The target is the addiction module toxin RelE from Alphaproteobacteria.

Its sequence is: MAYKIIMSTPLHAVAETPQYLKDCAAAGLTEDERKAIVDSVAGDPRQGVEIRGSGGVRKIRVAGRGKGKSGGYRVMLAYITPHAPVYLLALLSKGDRANFTAAEITGFKALTTAIGQYWRKGQE

The starting nanobody, numbered sequentially along its chain, is: QVQLVESGGALVQPGGSLRLSCAASGFTGPLRYMRWYRQAPGKEREWVAGMWGSGGGTSYEDSVKGRFTISRDDARNTVYLQMNSLKPEDTAVYYCNVANGGNYWGQGTQVTVSS

This is the structural model for those sequences.
Amino acid sequence: MAYKIIMSTPLHAVAETPQYLKDCAAAGLTEDERKAIVDSVAGDPRQGVEIRGSGGVRKIRVAGRGKGKSGGYRVMLAYITPHAPVYLLALLSKGDRANFTAAEITGFKALTTAIGQYWRKGQE
Amino acid sequence: QVQLVESGGALVQPGGSLRLSCAASGFTGPLRYMRWYRQAPGKEREWVAGMWGSGGGTSYEDSVKGRFTISRDDARNTVYLQMNSLKPEDTAVYYCNVANGGNYWGQGTQVTVSS
Repeated sequence: MAYKIIMSTPLHAVAETPQYLKDCAAAGLTEDERKAIVDSVAGDPRQGVEIRGSGGVRKIRVAGRGKGKSGGYRVMLAYITPHAPVYLLALLSKGDRANFTAAEITGFKALTTAIGQYWRKGQE
Repeated sequence: QVQLVESGGALVQPGGSLRLSCAASGFTGPLRYMRWYRQAPGKEREWVAGMWGSGGGTSYEDSVKGRFTISRDDARNTVYLQMNSLKPEDTAVYYCNVANGGNYWGQGTQVTVSS
């Protein structure tokens, strides 16, 4: 039986959204690689860099798949409230873009607001 | 019984090199996803480098690309970070991380690059 070293917090539930799963399939990630990303996020849901104005969407880096992917991928995640799972929203390649438009950030804000509202309603 | 132990941190002059090691024990099989992070005083922990256990590839933070290399020795179940052309801004505690049926951290090793 293997024991785990947990630095400070219990593991969080992680929800893989349909868009994220589609992105992973397109990138060729294996089930084991997806599980490793889930494990990473469940143990540290606040990792990465927050996208300003997004209402809590964070961007983390993961290793690339296959040759020529030295810059890797970016996983977009949202950890909005401790009562909700951490949502994996998208997986983007290095070549997609470094910055988001104002409209995209507004969309992230609407999404994170909806997640917060859904899980707050479930608490009441 | 899962354990990650970093070593190799030291005080070095700018332009110097170090190799950090992360000995992994207690895992039941090959490591799936291995990473190095670092945290400078007063700053948030930042990702430095990552590597898939499947041989799928590596990736690096832009500020270390070309200077740092993540690698592994499967026989010793050890992850390495070769750091070349070190700069004062590389000064930090370096942490090994493995995502493998859980999210595991070592306790860190101090790297100091004095100008």

Every structure and binding outcome here is computed, and none is measured.

True or false: with Arg35Asn/Asn103Lys, the nanobody binds less well than the template, our best design so far? True, by prediction. In the template, Arg35 in CDR1 hydrogen-bonds to the target's Ser40 and Gln47, while Asn103 in CDR3 bonds to the Ser40 backbone and rests against Ser40 and Gly43. The candidate has no reliable placement, and we cannot separate the two mutations.

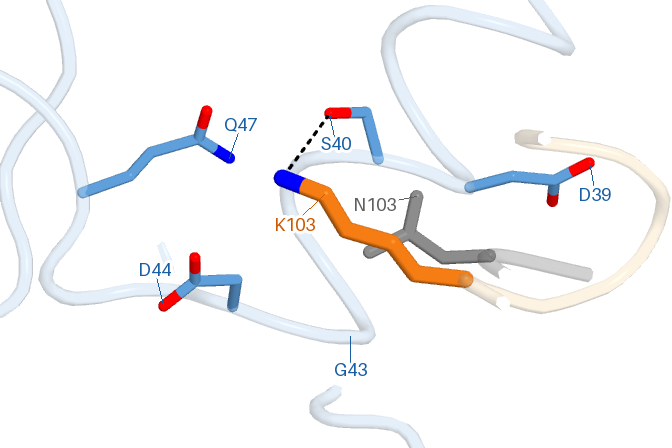
Asn103Lys near Ser40, Gly43 and Asp44, with the old side chain gray, the new one orange and target residues blue. Throughout, dashed lines are the polar contacts of just the one model drawn; the text counts only contacts that most of the models share.

Is Arg32Asn/Met34Ser/Trp52Phe likely to harm binding? Yes, harm is predicted. In CDR1, Arg32 only grazes the target and Met34 makes no lasting contact. Trp52 in CDR2, however, lies against the target's Glu33, Ile37 and Ala63 and hydrogen-bonds to the Ala63 backbone. Phenylalanine lacks the ring NH for that bond, which may be one reason the candidate's position is uncertain.

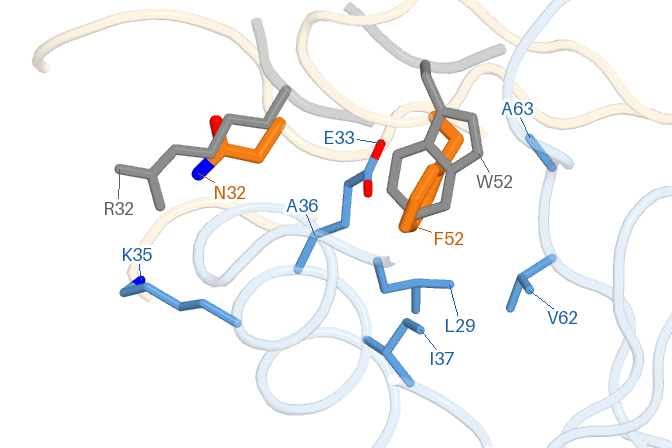
Trp52Phe and Arg32Asn with target residues Glu33, Lys35, Ile37 and Ala63.

What should Ser59Arg/Tyr104Trp do to target engagement? Probably weaken it. Ser59 in CDR2 sits against the target's Ala63, while Tyr104 in CDR3 has no steady partner. A long arginine might crowd the serine's site, though without a dependable model of the complex that remains a guess.

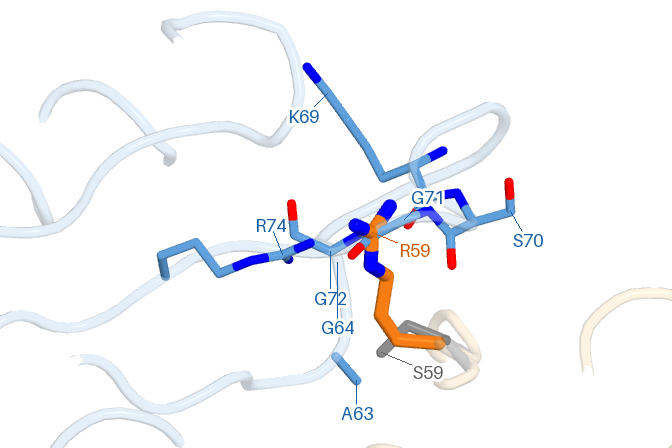
Ser59Arg, overlaid on the template's pose, near the target's Ala63, Gly64 and Arg74.

True or false: Arg32Asn/Trp52Phe/Asn100Gln leaves the nanobody a poorer binder? True, as modelled. Met34 is intact this time, and Asn100 in CDR3 only brushes the target's Asp39, yet no convincing arrangement emerges. Suspicion falls on the two mutations shared with the earlier triple.

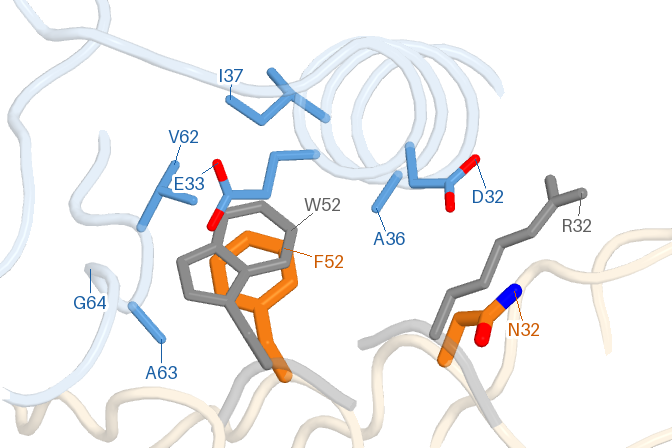
Trp52Phe and Arg32Asn beside the target's Asp32, Glu33, Ile37 and Ala63.

Would Gly26Arg/Gly57Thr/Ser59Tyr hurt binding? Yes, it is expected to. Gly26 in CDR1 makes no consistent contact, but Gly57 in CDR2 skims the target's Ala63 and Gly64, and Ser59 touches Ala63. The candidate cannot be placed with confidence, perhaps because threonine and tyrosine add bulk where the chains run close.

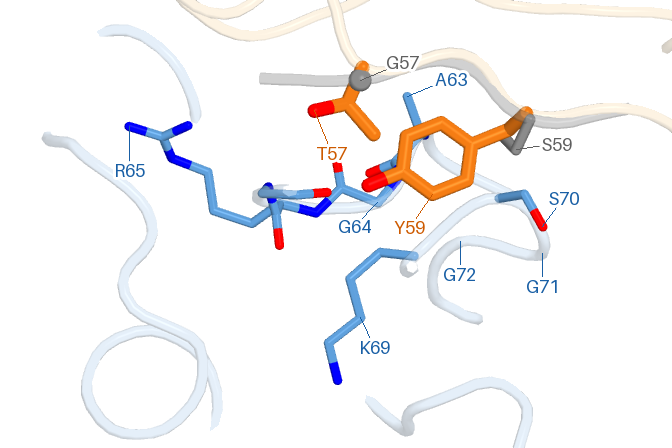
Ser59Tyr and Gly57Thr, overlaid on the template's pose, along the target's Ala63, Gly64 and Gly72.

How should engagement respond to Gly56Ala? It probably strengthens. This CDR2 position keeps its backbone hydrogen bond with the target's Gly66 and now also packs against Arg65. The binder's Ser59 gains bonds to the backbones of Gly64 and Gly72, although its Arg32 comes near the like-charged Lys35. A methyl group plausibly adds contact and steadies the loop. This candidate becomes the template.

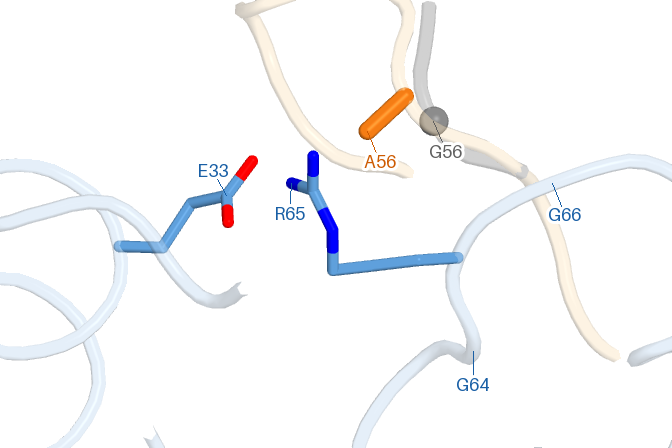
Gly56Ala next to the target's Gly64, Arg65 and Gly66.

True or false: Arg32Asn/Met34Ser/Trp52Phe weakens this new template? True, and the predicted loss is large. The binder's Trp52 now also contacts the target's Val62 and bonds to the Gly64 backbone, so there may be more to lose. Removing Arg32 from beside Lys35 does not make up for the rest, and no trustworthy complex results.

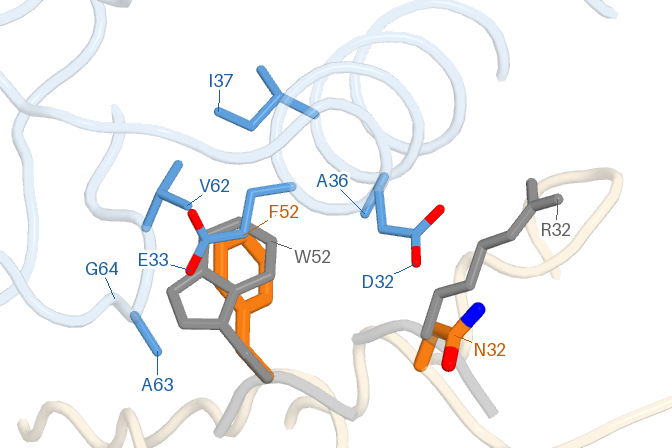
Trp52Phe and Arg32Asn with the target's Asp32, Glu33, Val62 and Gly64.

Is Arg32Asn alone likely to be harmful? Yes, the prediction is weaker binding. The binder's arginine sits near the target's positive Lys35, whereas asparagine just grazes Asp32 and Ala36. Relieving a repulsion ought to help, so the contacts do not explain this result.

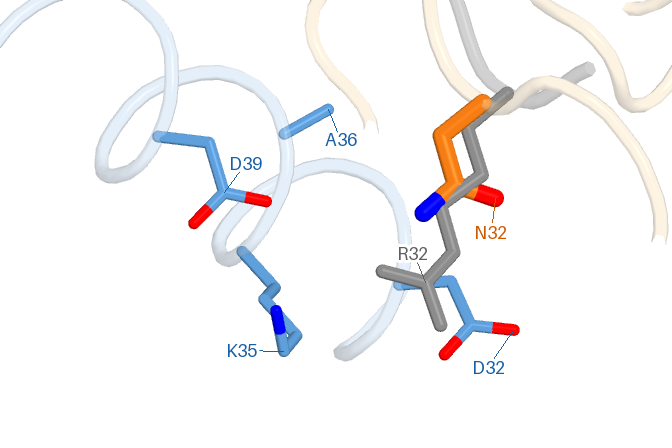
Arg32Asn near the target's Asp32, Lys35 and Ala36.

What do we expect from Trp52Phe alone? Probably much weaker engagement. Tryptophan covers the target's Glu33, Ile37, Val62 and Ala63 and hydrogen-bonds to the backbones of Ala63 and Gly64. With the smaller ring, the nanobody has no well-defined position, suggesting that this template depends on that mix of packing and bonding.

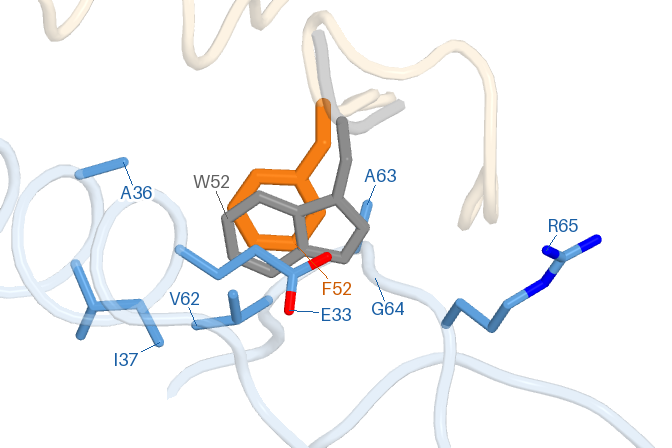
Trp52Phe among the target's Glu33, Ile37, Val62, Ala63 and Gly64.

True or false: with Arg35Asn/Asn100Gln, binding falls below the template's? False; it is predicted to improve. Asn35 gives up the arginine's bond to the target's Ser40, and Gln100 brushes Asp39 much as before. Elsewhere, the binder's Tyr33 gains packing on Ala36, Asn103 regains its bond to the Ser40 backbone, and Lys65 no longer lies near the target's Lys94, though Ala56 stops packing on Arg65. The benefit may come from this resettling, and neither mutation can claim it alone. Both enter the template.

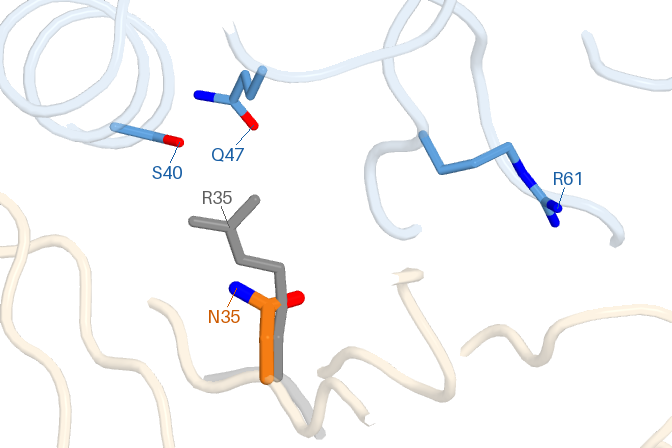
Arg35Asn with the target's Ser40, Gln47 and Arg61.

Is Trp52Phe likely to be harmful in this setting? Yes, binding is predicted to drop, though less steeply. Phe52 holds a position against the target's Glu33, Ala36 and Ala63, but loses Ile37, Val62 and both hydrogen bonds. The binder's Gly57 gains a backbone bond with Gly64 while Ala56 loses its bond with Gly66, so the loop seems to adapt only partly.

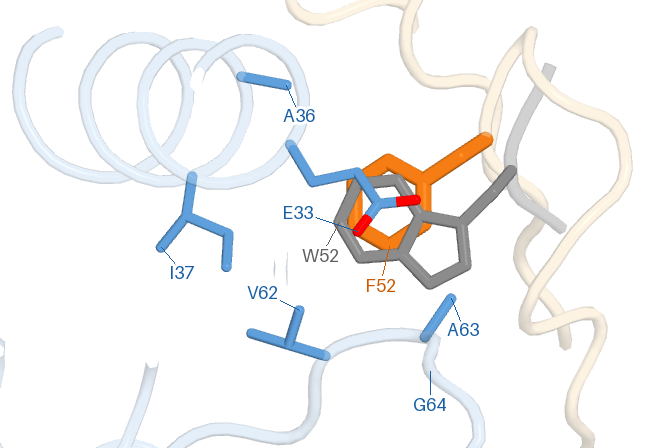
Trp52Phe beside the target's Glu33, Ala36, Ile37 and Ala63.

What follows for engagement from Ala99Lys? Probably a large loss. Ala99 in CDR3 rests against Ser40 on a target helix. Lysine might seem a good partner for nearby Asp39, but the candidate has no credible placement, which suggests too little room for a long, charged chain.

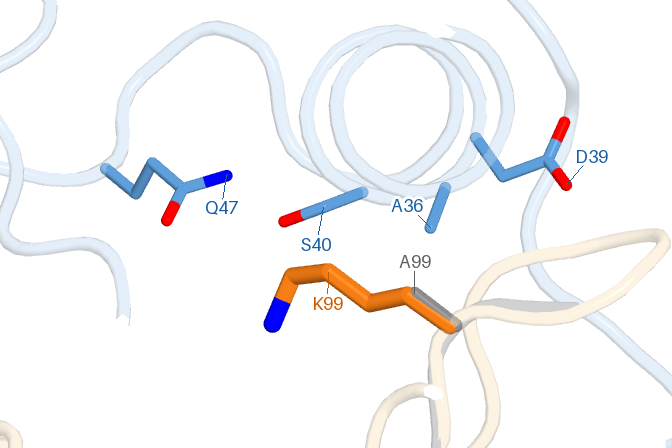
Ala99Lys, overlaid on the template's pose, facing the target's Ala36, Asp39 and Ser40.

True or false: Arg32Asn/Ser59Asn/Gly102Asn costs the nanobody affinity? True, and heavily so in the prediction. Arg32 and CDR3's Gly102 make only glancing contacts, but Ser59 packs on the target's Ala63 and bonds to the Gly64 and Gly72 backbones. The complex becomes uncertain, as with every larger residue tried at 59, although each came with other mutations.

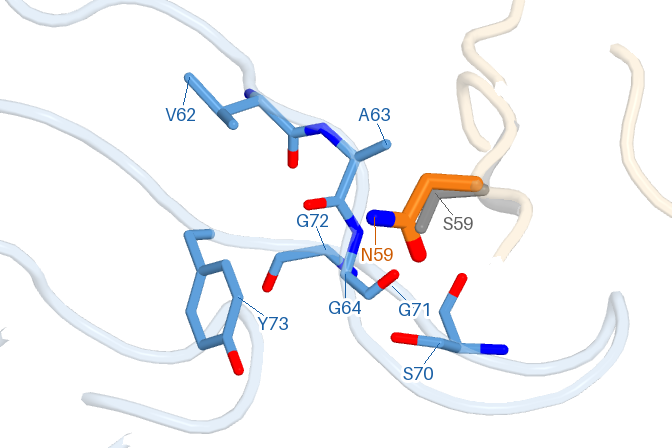
Ser59Asn, overlaid on the template's pose, near the target's Ala63, Gly64 and Gly72.

Is Arg32Asn/Trp52Phe/Thr58Gly likely to damage binding? No, it is predicted to help. Asn32 hydrogen-bonds to the backbone of the target's Asp32, which arginine only grazed. Phe52 lacks tryptophan's hydrogen bonds but packs across Glu33, Ala36, Ile37, Ala63 and Gly64. In CDR2, Thr58 skimmed the target loop around Gly66, whereas Gly58 brushes Ser70, and Ala56 loses its bond with Gly66.

The first two mutations each fared worse alone in earlier candidates, so context matters. Glycine's flexibility may let the loop seat the smaller ring, but Thr58Gly is never tested alone. All three join the template.

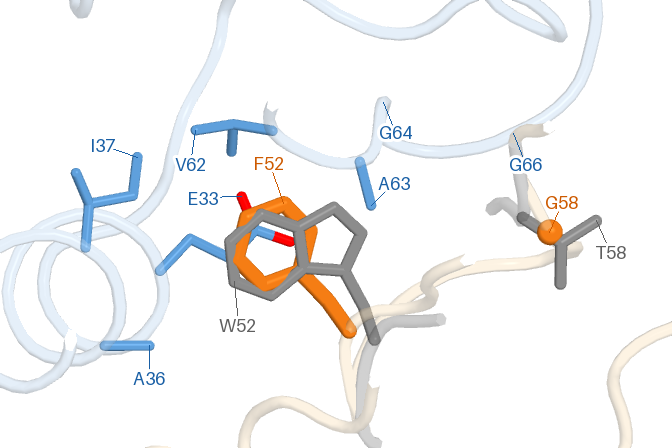
Trp52Phe and Thr58Gly with the target's Glu33, Ile37, Ala63 and Gly66.

What should Ser54Ile do to engagement? Probably weaken it sharply. Ser54 in CDR2 hydrogen-bonds to the target's Glu33. Isoleucine cannot make that bond and would set a greasy branch beside a carboxylate, which may be why no reliable complex is found.

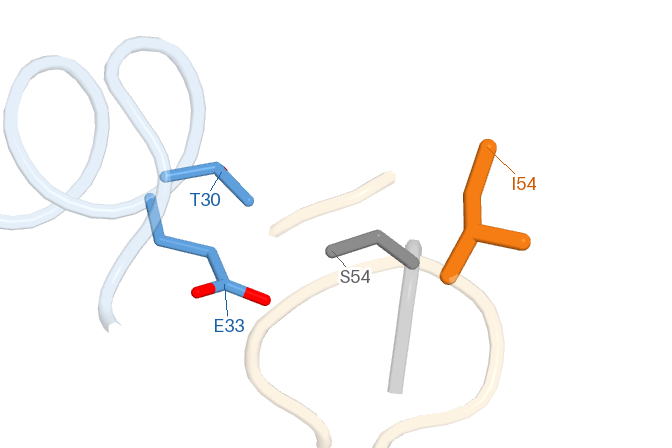
Ser54Ile, overlaid on the template's pose, beside the target's Thr30 and Glu33.

True or false: with Ala99Leu, the nanobody no longer matches the template? True; predicted binding is far weaker. The binder's Ala99 lies against the target's Asp39 and Ser40, and with leucine the placement is again unresolved. Since charged and hydrophobic replacements both fare badly, size is the likeliest problem.

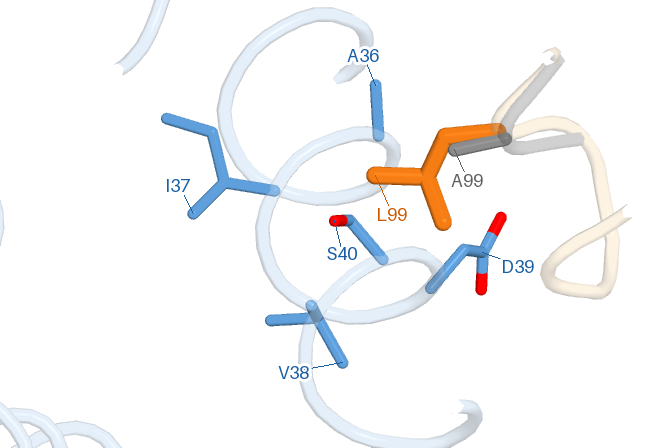
Ala99Leu, overlaid on the template's pose, facing the target's Ala36, Asp39 and Ser40.

The best design overall carries Arg32Asn/Arg35Asn/Trp52Phe/Gly56Ala/Thr58Gly/Asn100Gln. It is predicted to bind far better than the start, with moderate confidence in its modelled interface.

Its sequence is: QVQLVESGGALVQPGGSLRLSCAASGFTGPLNYMNWYRQAPGKEREWVAGMFGSGAGGSYEDSVKGRFTISRDDARNTVYLQMNSLKPEDTAVYYCNVAQGGNYWGQGTQVTVSS

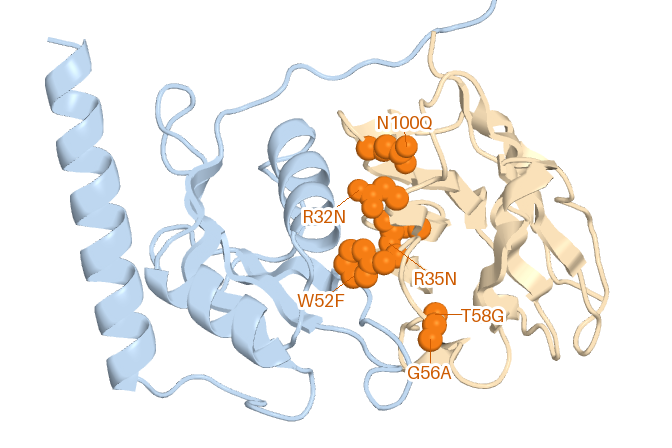
The final complex, with the target pale blue, the binder pale orange and side chains that differ from the start as orange spheres.

So what does this target want? The predictions favor aromatic rings at binder positions 33 and 52, covering the target's Ala36 and Ala63, with 52 also reaching Ile37. Tryptophan is preferred at 52 except in the combination with Asn32 and Gly58. Along the target's helix, they favor small or polar partners: Asn32 bonding to the Asp32 backbone, Ser54 to Glu33, Gly101 to Asp39 and Asn103 to the Ser40 backbone, with a compact Ala99 against Asp39 and Ser40.

The target's glycine-rich loop is held through its backbone, by the binder's Ala56 at Arg65, Ser59 at Gly64 and Lys69, and Tyr60 at Ser70. From the framework, Trp47 packs on the target's Arg61, while Arg45 and Asp62 form salt bridges with its Asp44 and Lys94. The predictions argue against bulk at binder position 99 and probably 59, against trading the hydroxyl at 54 for a hydrophobic branch, and against shrinking the ring at 52 on its own.